# Mutating an antibody Fv against ribosomal protein uL18

The target is large ribosomal subunit protein uL18 from Desulforudis audaxviator.

Target sequence: MLNKTSRKEQRERRRIRVRKKITGTRECPRLNVFRSARHIYAQLVDDERGVTLCAASTLLPELKERLGDGGGKIGVARAVGEMIAEKAKSLGIERVVFDRAGYLYHGRVKALAEGARAKGLEF

Starting Fv, numbered sequentially along each chain: VH: QVQLVQSGAEVKKPGASVKVSCKAFGYTFNNDIIHWVRQAPGQGLEWVGWIIVHYDWARYAQKFQGRVTMTRDTSISTAYMELSRLRSDDTAVYYCARTSDDNFYSFQSWGQGTMVTVSS VL: DIQMTQSPSSVSASVGDRVTIACQASQYIDYMLNWYQQRPGKAPQLLIYKASKLQSGVPSRFSGSGSGTDFTLTINSLQPEDFATYYCQQQYNYRRTFGGGTKLEIK

Modelled complex:
């Protein structure tokens, strides 16, 4: 029997372990990733102040223009990574600490990270 | 419809300070970055700085560092730019402009401008 | 800071002409370049963002191109309302900078 809450629970345990090691600041924010079945979100977080500096997701109208006719889930995730890196650089943020939020480093999470690096974000 | 409305013209003496306001209408102010851009008579545009409204974080052009302060009051959807130790070459029209999440890469909306004249 | 150099500083043209305005950055800025139009006595208005994307409501006779350090604004078939000053502006880093402007005058 497949249980969606079981996968959610396993991801939550991985998130707790990751959060113990990763803290964002204003100068080097935490690049936080959240993924659902249909969407992927990225945000830059200053954990010292508890504030999100900027965000990008599949829900932004701008993403439709960037992708044109397609891209699949991987292409969409790459575009979100590119967008968050472009926003970061225009705020003067060059380095982040990557928080994959307990997700394994492959698929959409990997594509997002590669998109961000392609636009010059260091992590 | 997005609208930014600025305070009226100011005449100041050298050494004084000026505080220009920029009130936002027709959208959610908290999600914006408010920029300030000035234009001396007959001259080009010069970026002064920006403030991230919800984070209350301002950054400034190097030449204004130490003389400018950008603030906001979210309860009245108003951003402020205060410039101190005024000089005659600070005479300019001062604009506010916004950047939103939807179009993060540009100044989509501009205030009407505020003329600040610094003369002895 | 990233310096933005516009050329020419002014240009005279007639209604119906095609005009090209150049903008050069002092360093690599990817496509993080915007174009603004300013009519006399008015606030600037956004024309183009990300080097080539038309802002909503901007006529299709305006186009932008370029990446890296060299950028171009082209106005095809000039109209009377296009006589204004045009500015490029970089958004590659937090300290935004503008070009010196190009004044487009009626011949």

All structures and binding effects described here come from computation, not from experiment.

## VH D101Q+F104M+Y105F

The first design changes CDR-H3. VH Asp101 grazes target Lys87, VH Phe104 rests against Lys87 and Leu91, and VH Tyr105 lies against Glu62 and Glu86, hydrogen-bonding to the latter.

The modelled interaction gets stronger, and this design becomes the template for further mutations. VH Gln101 remains peripheral, Met104 adds target Cys54, and Phe105 settles against target Glu86, Lys87 and Ser90. Losing the hydroxyl may let the ring fit this helix better, though no mutation is tested alone.

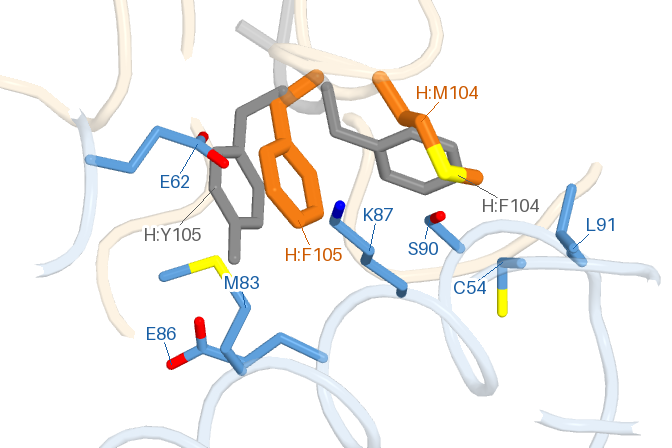
VH Y105F+F104M near target Cys54, Glu86, Lys87, Ser90 and Leu91, with old side chains gray, new ones orange and target residues blue. Dashes in these pictures mark polar contacts in a single prediction; only those that persist from model to model count as bonds in the text.

## VH D56N + VL Y94T

VH Asp56, which brushes target Arg26, becomes asparagine. VL Tyr94, which covers target Leu91 and Gly92, becomes threonine.

The result is a weaker modelled interaction, so the template stays. VL Thr94 keeps those neighbours and hydrogen-bonds to the backbone of target Lys89 and Ser90, while VH Asn56 has no lasting contact. Removing a negative charge near Arg26 may outweigh the new bonds.

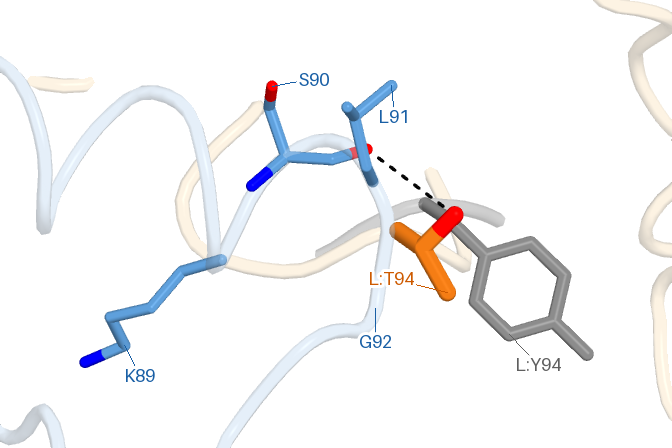
VL Y94T beside target Lys89, Ser90, Leu91 and Gly92.

## VL D30E+Y31F+Y94W

Each replacement resembles its original. VL Asp30 forms a salt bridge with target Lys119, VL Tyr31 hydrogen-bonds to Arg66 and Glu86, and VL Tyr94 lies over Leu91 and Gly92.

The modelled interaction becomes much weaker. VL Glu30 and Trp94 preserve their contacts, but Phe31 cannot make the hydroxyl's bonds, and VL Arg96 no longer rests on target Ser90. The missing hydroxyl is a plausible cause.

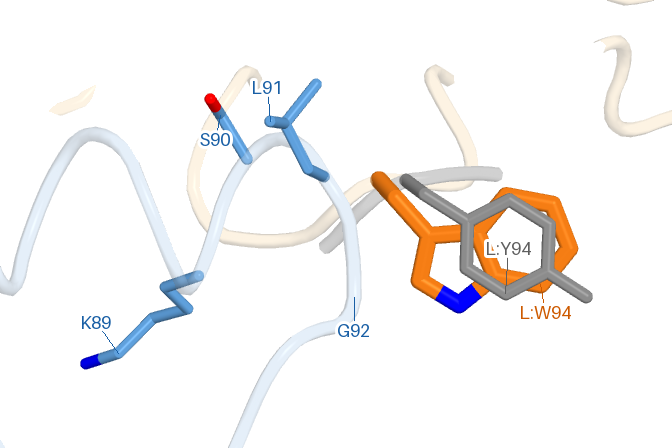
VL Y94W with target Lys89 through Gly92.

## VH F105L + VL D30L+R96W

Leucines replace VH Phe105, against target Glu86, Lys87 and Ser90, and VL Asp30, paired with target Lys119. Tryptophan replaces VL Arg96, which hydrogen-bonds to the backbone of Ser90.

Together they weaken the modelled interaction greatly. The Fv cannot be placed reliably, so its new contacts are unknown, although leucine could not keep a salt bridge.

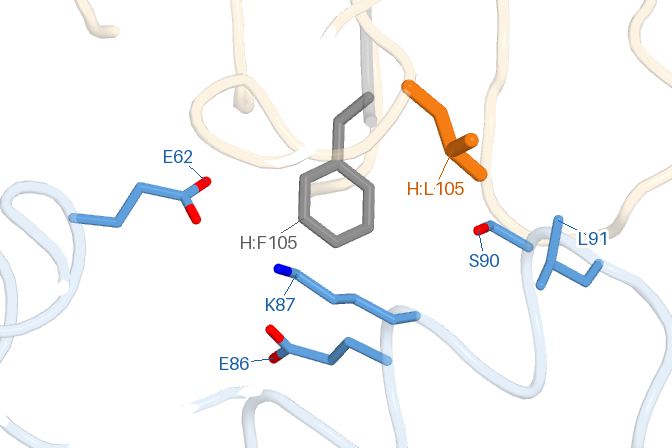
VH F105L laid onto the template's pose, near target Glu86, Lys87 and Ser90.

## VH Q101S + VL Y92D+Y94L

These mutations all shrink side chains. VH Gln101 skims target Lys87, VL Tyr92 leans on and hydrogen-bonds to Lys89, and VL Tyr94 covers Leu91 and Gly92.

A much weaker modelled interaction follows. VL Asp92 gains a salt bridge with target Lys89, but VL Leu94 loses Gly92 and VH Ile52 loses Leu91. An exposed charge pair may be poor compensation for aromatic packing.

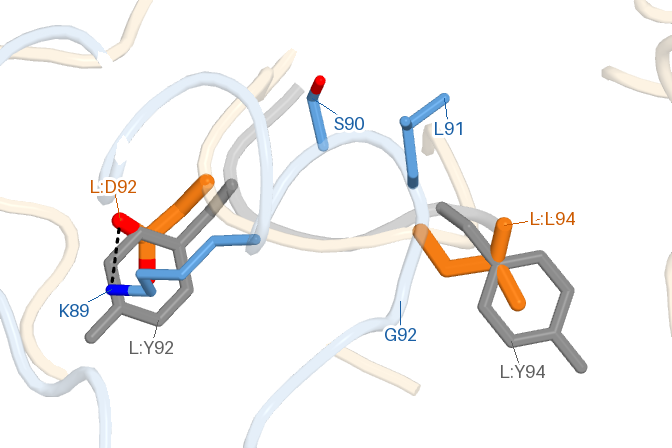
VL Y92D+Y94L along target Lys89 through Gly92.

## VH W57P+D102N

Proline replaces VH Trp57, which lies against target Arg26. Asparagine replaces VH Asp102, at the fringe of target Leu60, Glu62 and Lys87.

The modelled interaction weakens sharply. VH Asn102 stays marginal and Pro57 makes no stable contact. Although VL Tyr49 gains a hydrogen bond to target Glu65, VH Tyr55 loses its bond to Arg26 and VH Ile52 leaves Leu91. Proline probably distorts CDR-H2 as well as removing a ring.

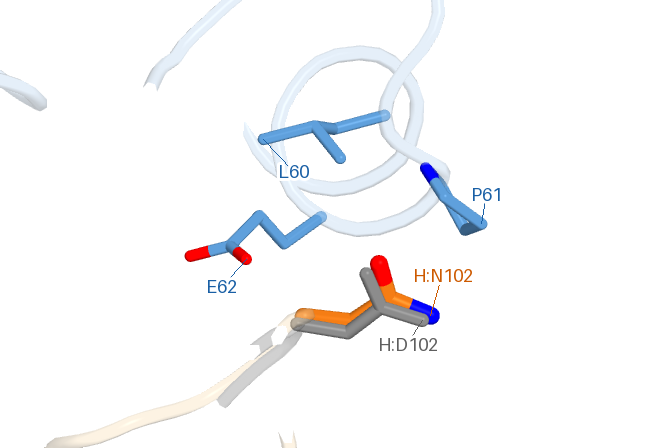
VH D102N beside target Leu60, Pro61 and Glu62.

## VH N103R + VL Y31R+R96S

Arginine replaces VH Asn103, which has no regular partner, and VL Tyr31, which bonds to target Arg66 and Glu86. Serine replaces VL Arg96, which holds target Ser90.

This design's modelled interaction is far weaker. VH Arg103 pairs with target Glu65, but both new VL residues disengage. The added salt bridge apparently cannot make up for the lost hydrogen bonds.

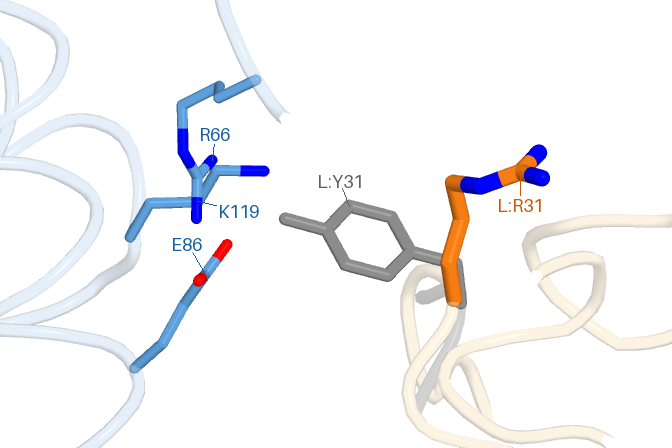
VL Y31R with target Arg66, Glu86 and Lys119.

## VH M104T + VL M32H+Y94L

In the template, VH Met104 nestles among target Cys54, Lys87 and Leu91, VL Met32 touches Glu86, and VL Tyr94 covers Leu91 and Gly92. Both methionines turn polar, and the tyrosine becomes leucine.

The modelled interaction gets much weaker, and no dependable arrangement emerges. Reduced nonpolar cover around target Leu91 is a possible reason, but there are no contacts to confirm it.

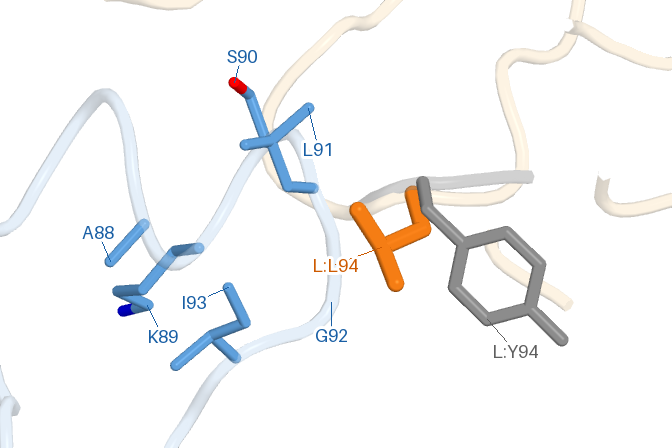
VL Y94L superimposed on the template's pose, beside target Ala88 through Ile93.

## VH R59H+D102H+M104F

Histidines replace VH Arg59, which hydrogen-bonds to the backbone of target Leu91, and the peripheral VH Asp102. VH Met104, against target Cys54, Lys87 and Leu91, returns to phenylalanine.

Here the modelled interaction loses a great deal of strength. VH Phe104 keeps the same partners, but His59 only grazes target Leu91, His102 disengages, and Ile52 loses its packing. Histidine may be too short to make arginine's backbone bond.

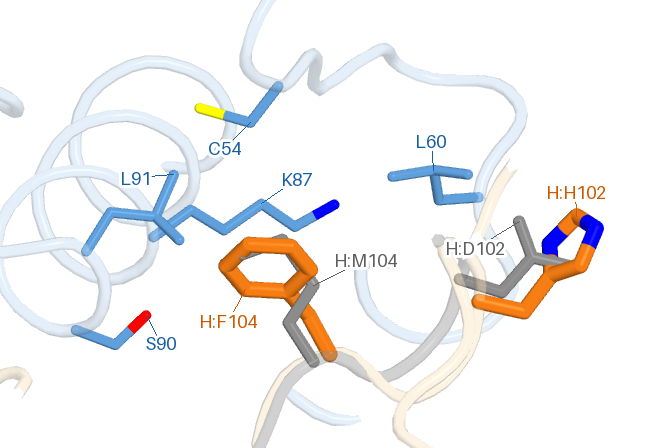
VH M104F+D102H near target Cys54, Leu60, Lys87 and Leu91.

## VH I33W + VL Y31H+Y94L

VH Ile33, just within reach of target Leu91, grows to tryptophan. VL Tyr31, bonded to target Arg66 and Glu86, becomes histidine, and VL Tyr94, over Leu91 and Gly92, becomes leucine.

The outcome is a far weaker modelled interaction, with the binding geometry unresolved. Crowding by tryptophan or loss of the VL Tyr31 bonds could contribute, but both are conjecture.

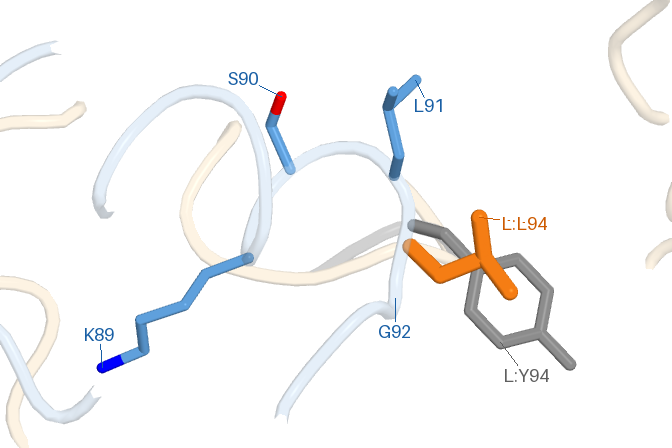
VL Y94L placed on the template's pose, with target Lys89 through Gly92.

## VH H54Q+F105L + VL Y94R

This design removes rings across the interface. VH His54 hydrogen-bonds to the backbone of target Thr52, VH Phe105 lies on Glu86, Lys87 and Ser90, and VL Tyr94 covers Leu91 and Gly92.

The modelled interaction is greatly weakened. The predicted complex is too uncertain to show which mutation is responsible.

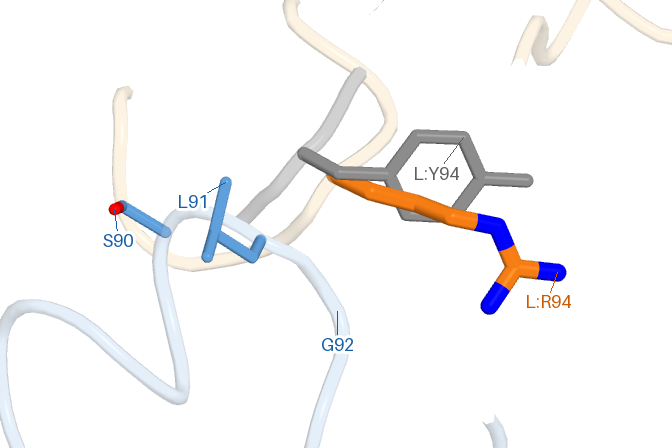
VL Y94R near target Ser90, Leu91 and Gly92.

## VH I52M+H54N + VL K53T

VH Ile52, against target Leu91, becomes methionine, and VH His54, bonded to target Thr52, becomes asparagine. VL Lys53, lightly touching target Glu65, becomes threonine.

The modelled interaction is about unchanged, and the template is kept. VH Met52 still meets target Leu91, now joined by VH Trp57, while VH Asn54 merely brushes Val51. The Thr52 bond seems dispensable, or else the added packing offsets its loss.

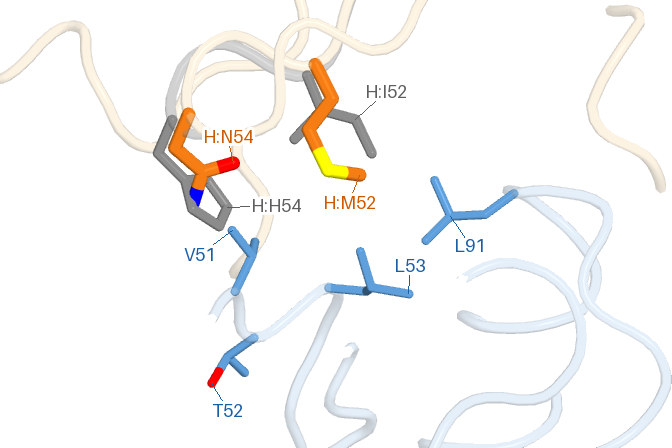
VH I52M+H54N with target Val51, Thr52, Leu53 and Leu91.

## VL K53T+Y94A

Threonine again replaces VL Lys53 near target Glu65, while alanine removes the VL Tyr94 ring from target Leu91 and Gly92.

The modelled interaction holds roughly steady, and neither mutation is adopted. VL Thr53 remains marginal, and VL Ala94 still reaches target Leu91. A methyl group appears sufficient here.

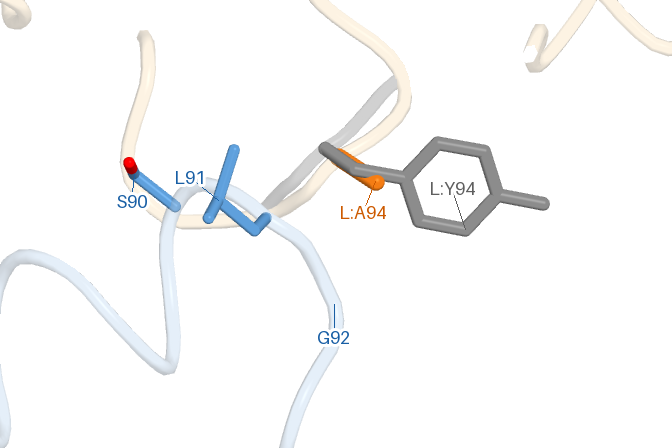
VL Y94A beside target Ser90, Leu91 and Gly92.

## VL Q91S+Y94A

VL Gln91, in slight contact with target Ser90, shortens to serine. VL Tyr94, over target Leu91 and Gly92, again becomes alanine.

The modelled interaction strengthens, making this the new template. VL Ser91 only skims target Ser90, and VL Ala94 touches Leu91. Comparison with the previous design points toward Q91S, though its own contacts do not explain the gain. The effect may be indirect, since VH Gln101 now makes backbone-mediated hydrogen bonds with target Leu53 and Lys87.

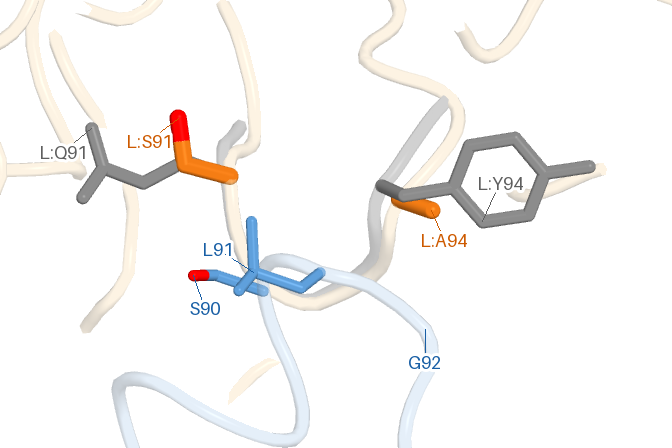
VL Q91S+Y94A with target Ser90, Leu91 and Gly92.

## VH Y55S+Q101H + VL A94V

VH Tyr55 hydrogen-bonds to target Arg26 and Asp46 and also presses against Arg49, Val51 and Leu53. VH Gln101 bonds with target Leu53 and Lys87, and VL Ala94 meets Leu91.

With serine, histidine and valine in their places, the modelled interaction is much weaker. VH Ser55 retains only glancing contacts and His101 loses the hydrogen bonds, although VL Val94 adds target Gly92 and VH Trp57 adds Ile93. Vacating the tyrosine's niche is probably the main cost.

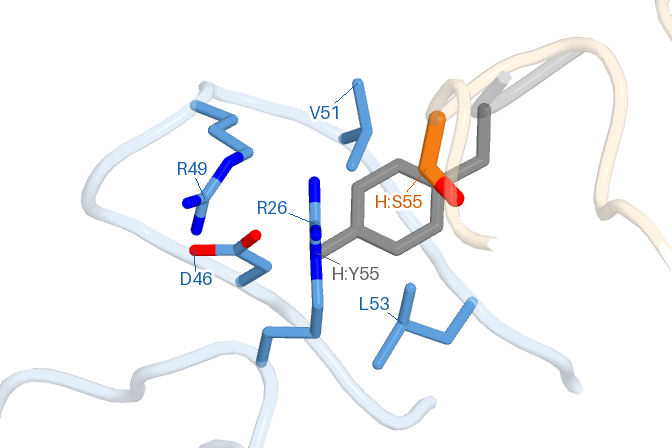
VH Y55S among target Arg26, Asp46, Arg49, Val51 and Leu53.

## VH Q101D+M104F + VL A94Y

These mutations restore starting residues. VH Gln101 bonds with target Leu53 and Lys87, VH Met104 contacts Lys87 and Leu91, and VL Ala94 touches Leu91.

The strength of the modelled interaction hardly moves, so the template stands. VH Asp101 keeps the bond to target Lys87, VH Phe104 adds Cys54, and VL Tyr94 regains Gly92. Elsewhere, VL Lys53 pairs with target Glu62 and VL Tyr31 loses Arg66. Only VH Y105F and VL Q91S still differ from the start, suggesting that together they supply much of the predicted gain.

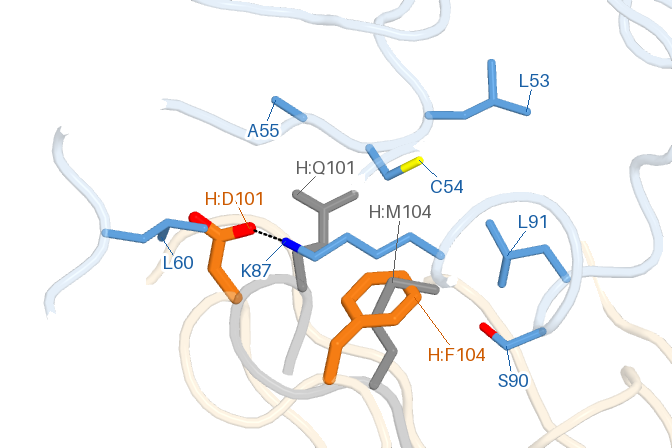
VH Q101D+M104F near target Leu53, Cys54, Lys87 and Leu91.

## VH R59Q+F105K + VL Y92V

Glutamine replaces VH Arg59, bonded to the backbone of target Leu91. Lysine replaces VH Phe105, against target Glu86, Lys87 and Ser90, and valine replaces VL Tyr92, against target Lys89.

The modelled interaction ends up far weaker, without a trustworthy placement of the Fv. Lost aromatic surface and a positive charge near target Lys87 are possible, unconfirmed causes.

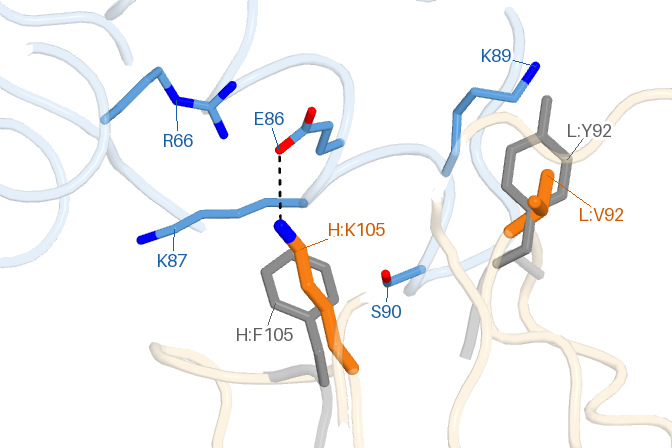
VH F105K + VL Y92V with target Arg66, Glu86, Lys87, Lys89 and Ser90.

## The resulting Fv and what the target wants

The best design carries VH D101Q+F104M+Y105F and VL Q91S+Y94A, and its modelled interaction is much stronger than that of the starting Fv.

Final sequence: VH: QVQLVQSGAEVKKPGASVKVSCKAFGYTFNNDIIHWVRQAPGQGLEWVGWIIVHYDWARYAQKFQGRVTMTRDTSISTAYMELSRLRSDDTAVYYCARTSQDNMFSFQSWGQGTMVTVSS VL: DIQMTQSPSSVSASVGDRVTIACQASQYIDYMLNWYQQRPGKAPQLLIYKASKLQSGVPSRFSGSGSGTDFTLTINSLQPEDFATYYCQQSYNARRTFGGGTKLEIK

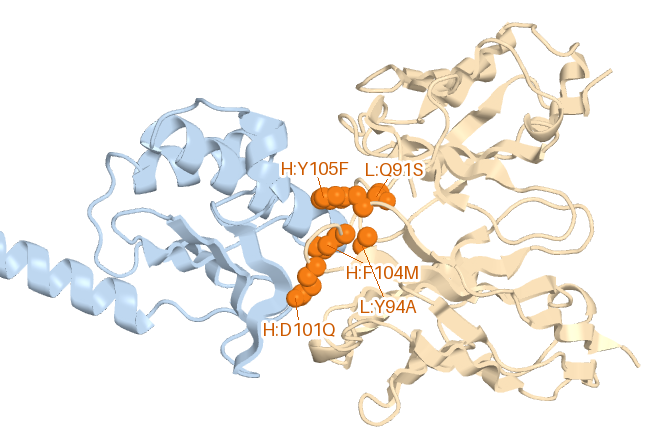
The whole final complex, with the target pale blue, the Fv pale orange and side chains that differ from the start as orange spheres.

The predictions favor nonpolar cover along the target helix from Glu86 to Leu91: phenylalanine at VH 105, methionine or phenylalanine at VH 104, and VH Trp50 with isoleucine or methionine at VH 52 around Leu91. They also favor serine at VL 91, while either alanine or tyrosine serves at VL 94. Aromatic rings appear to suit the target's long charged side chains, with VH Tyr55 and Trp57 at Arg26 and VL Tyr92 at Lys89.

The favored designs also keep their polar anchors. VH Arg59 and VL Arg96 reach the target backbone at Leu91 and Ser90, VL Tyr31 offers its hydroxyl to Glu86, and VL Asp30 pairs with Lys119.

The predictions argue against shortening those arginines, removing the rings at VH 55, VH 105 or VL 92, replacing VL Tyr31, or putting proline at VH 57. New salt bridges do not rescue designs that give up such contacts. Because the mutations come in groups, each preference for a single position remains an inference.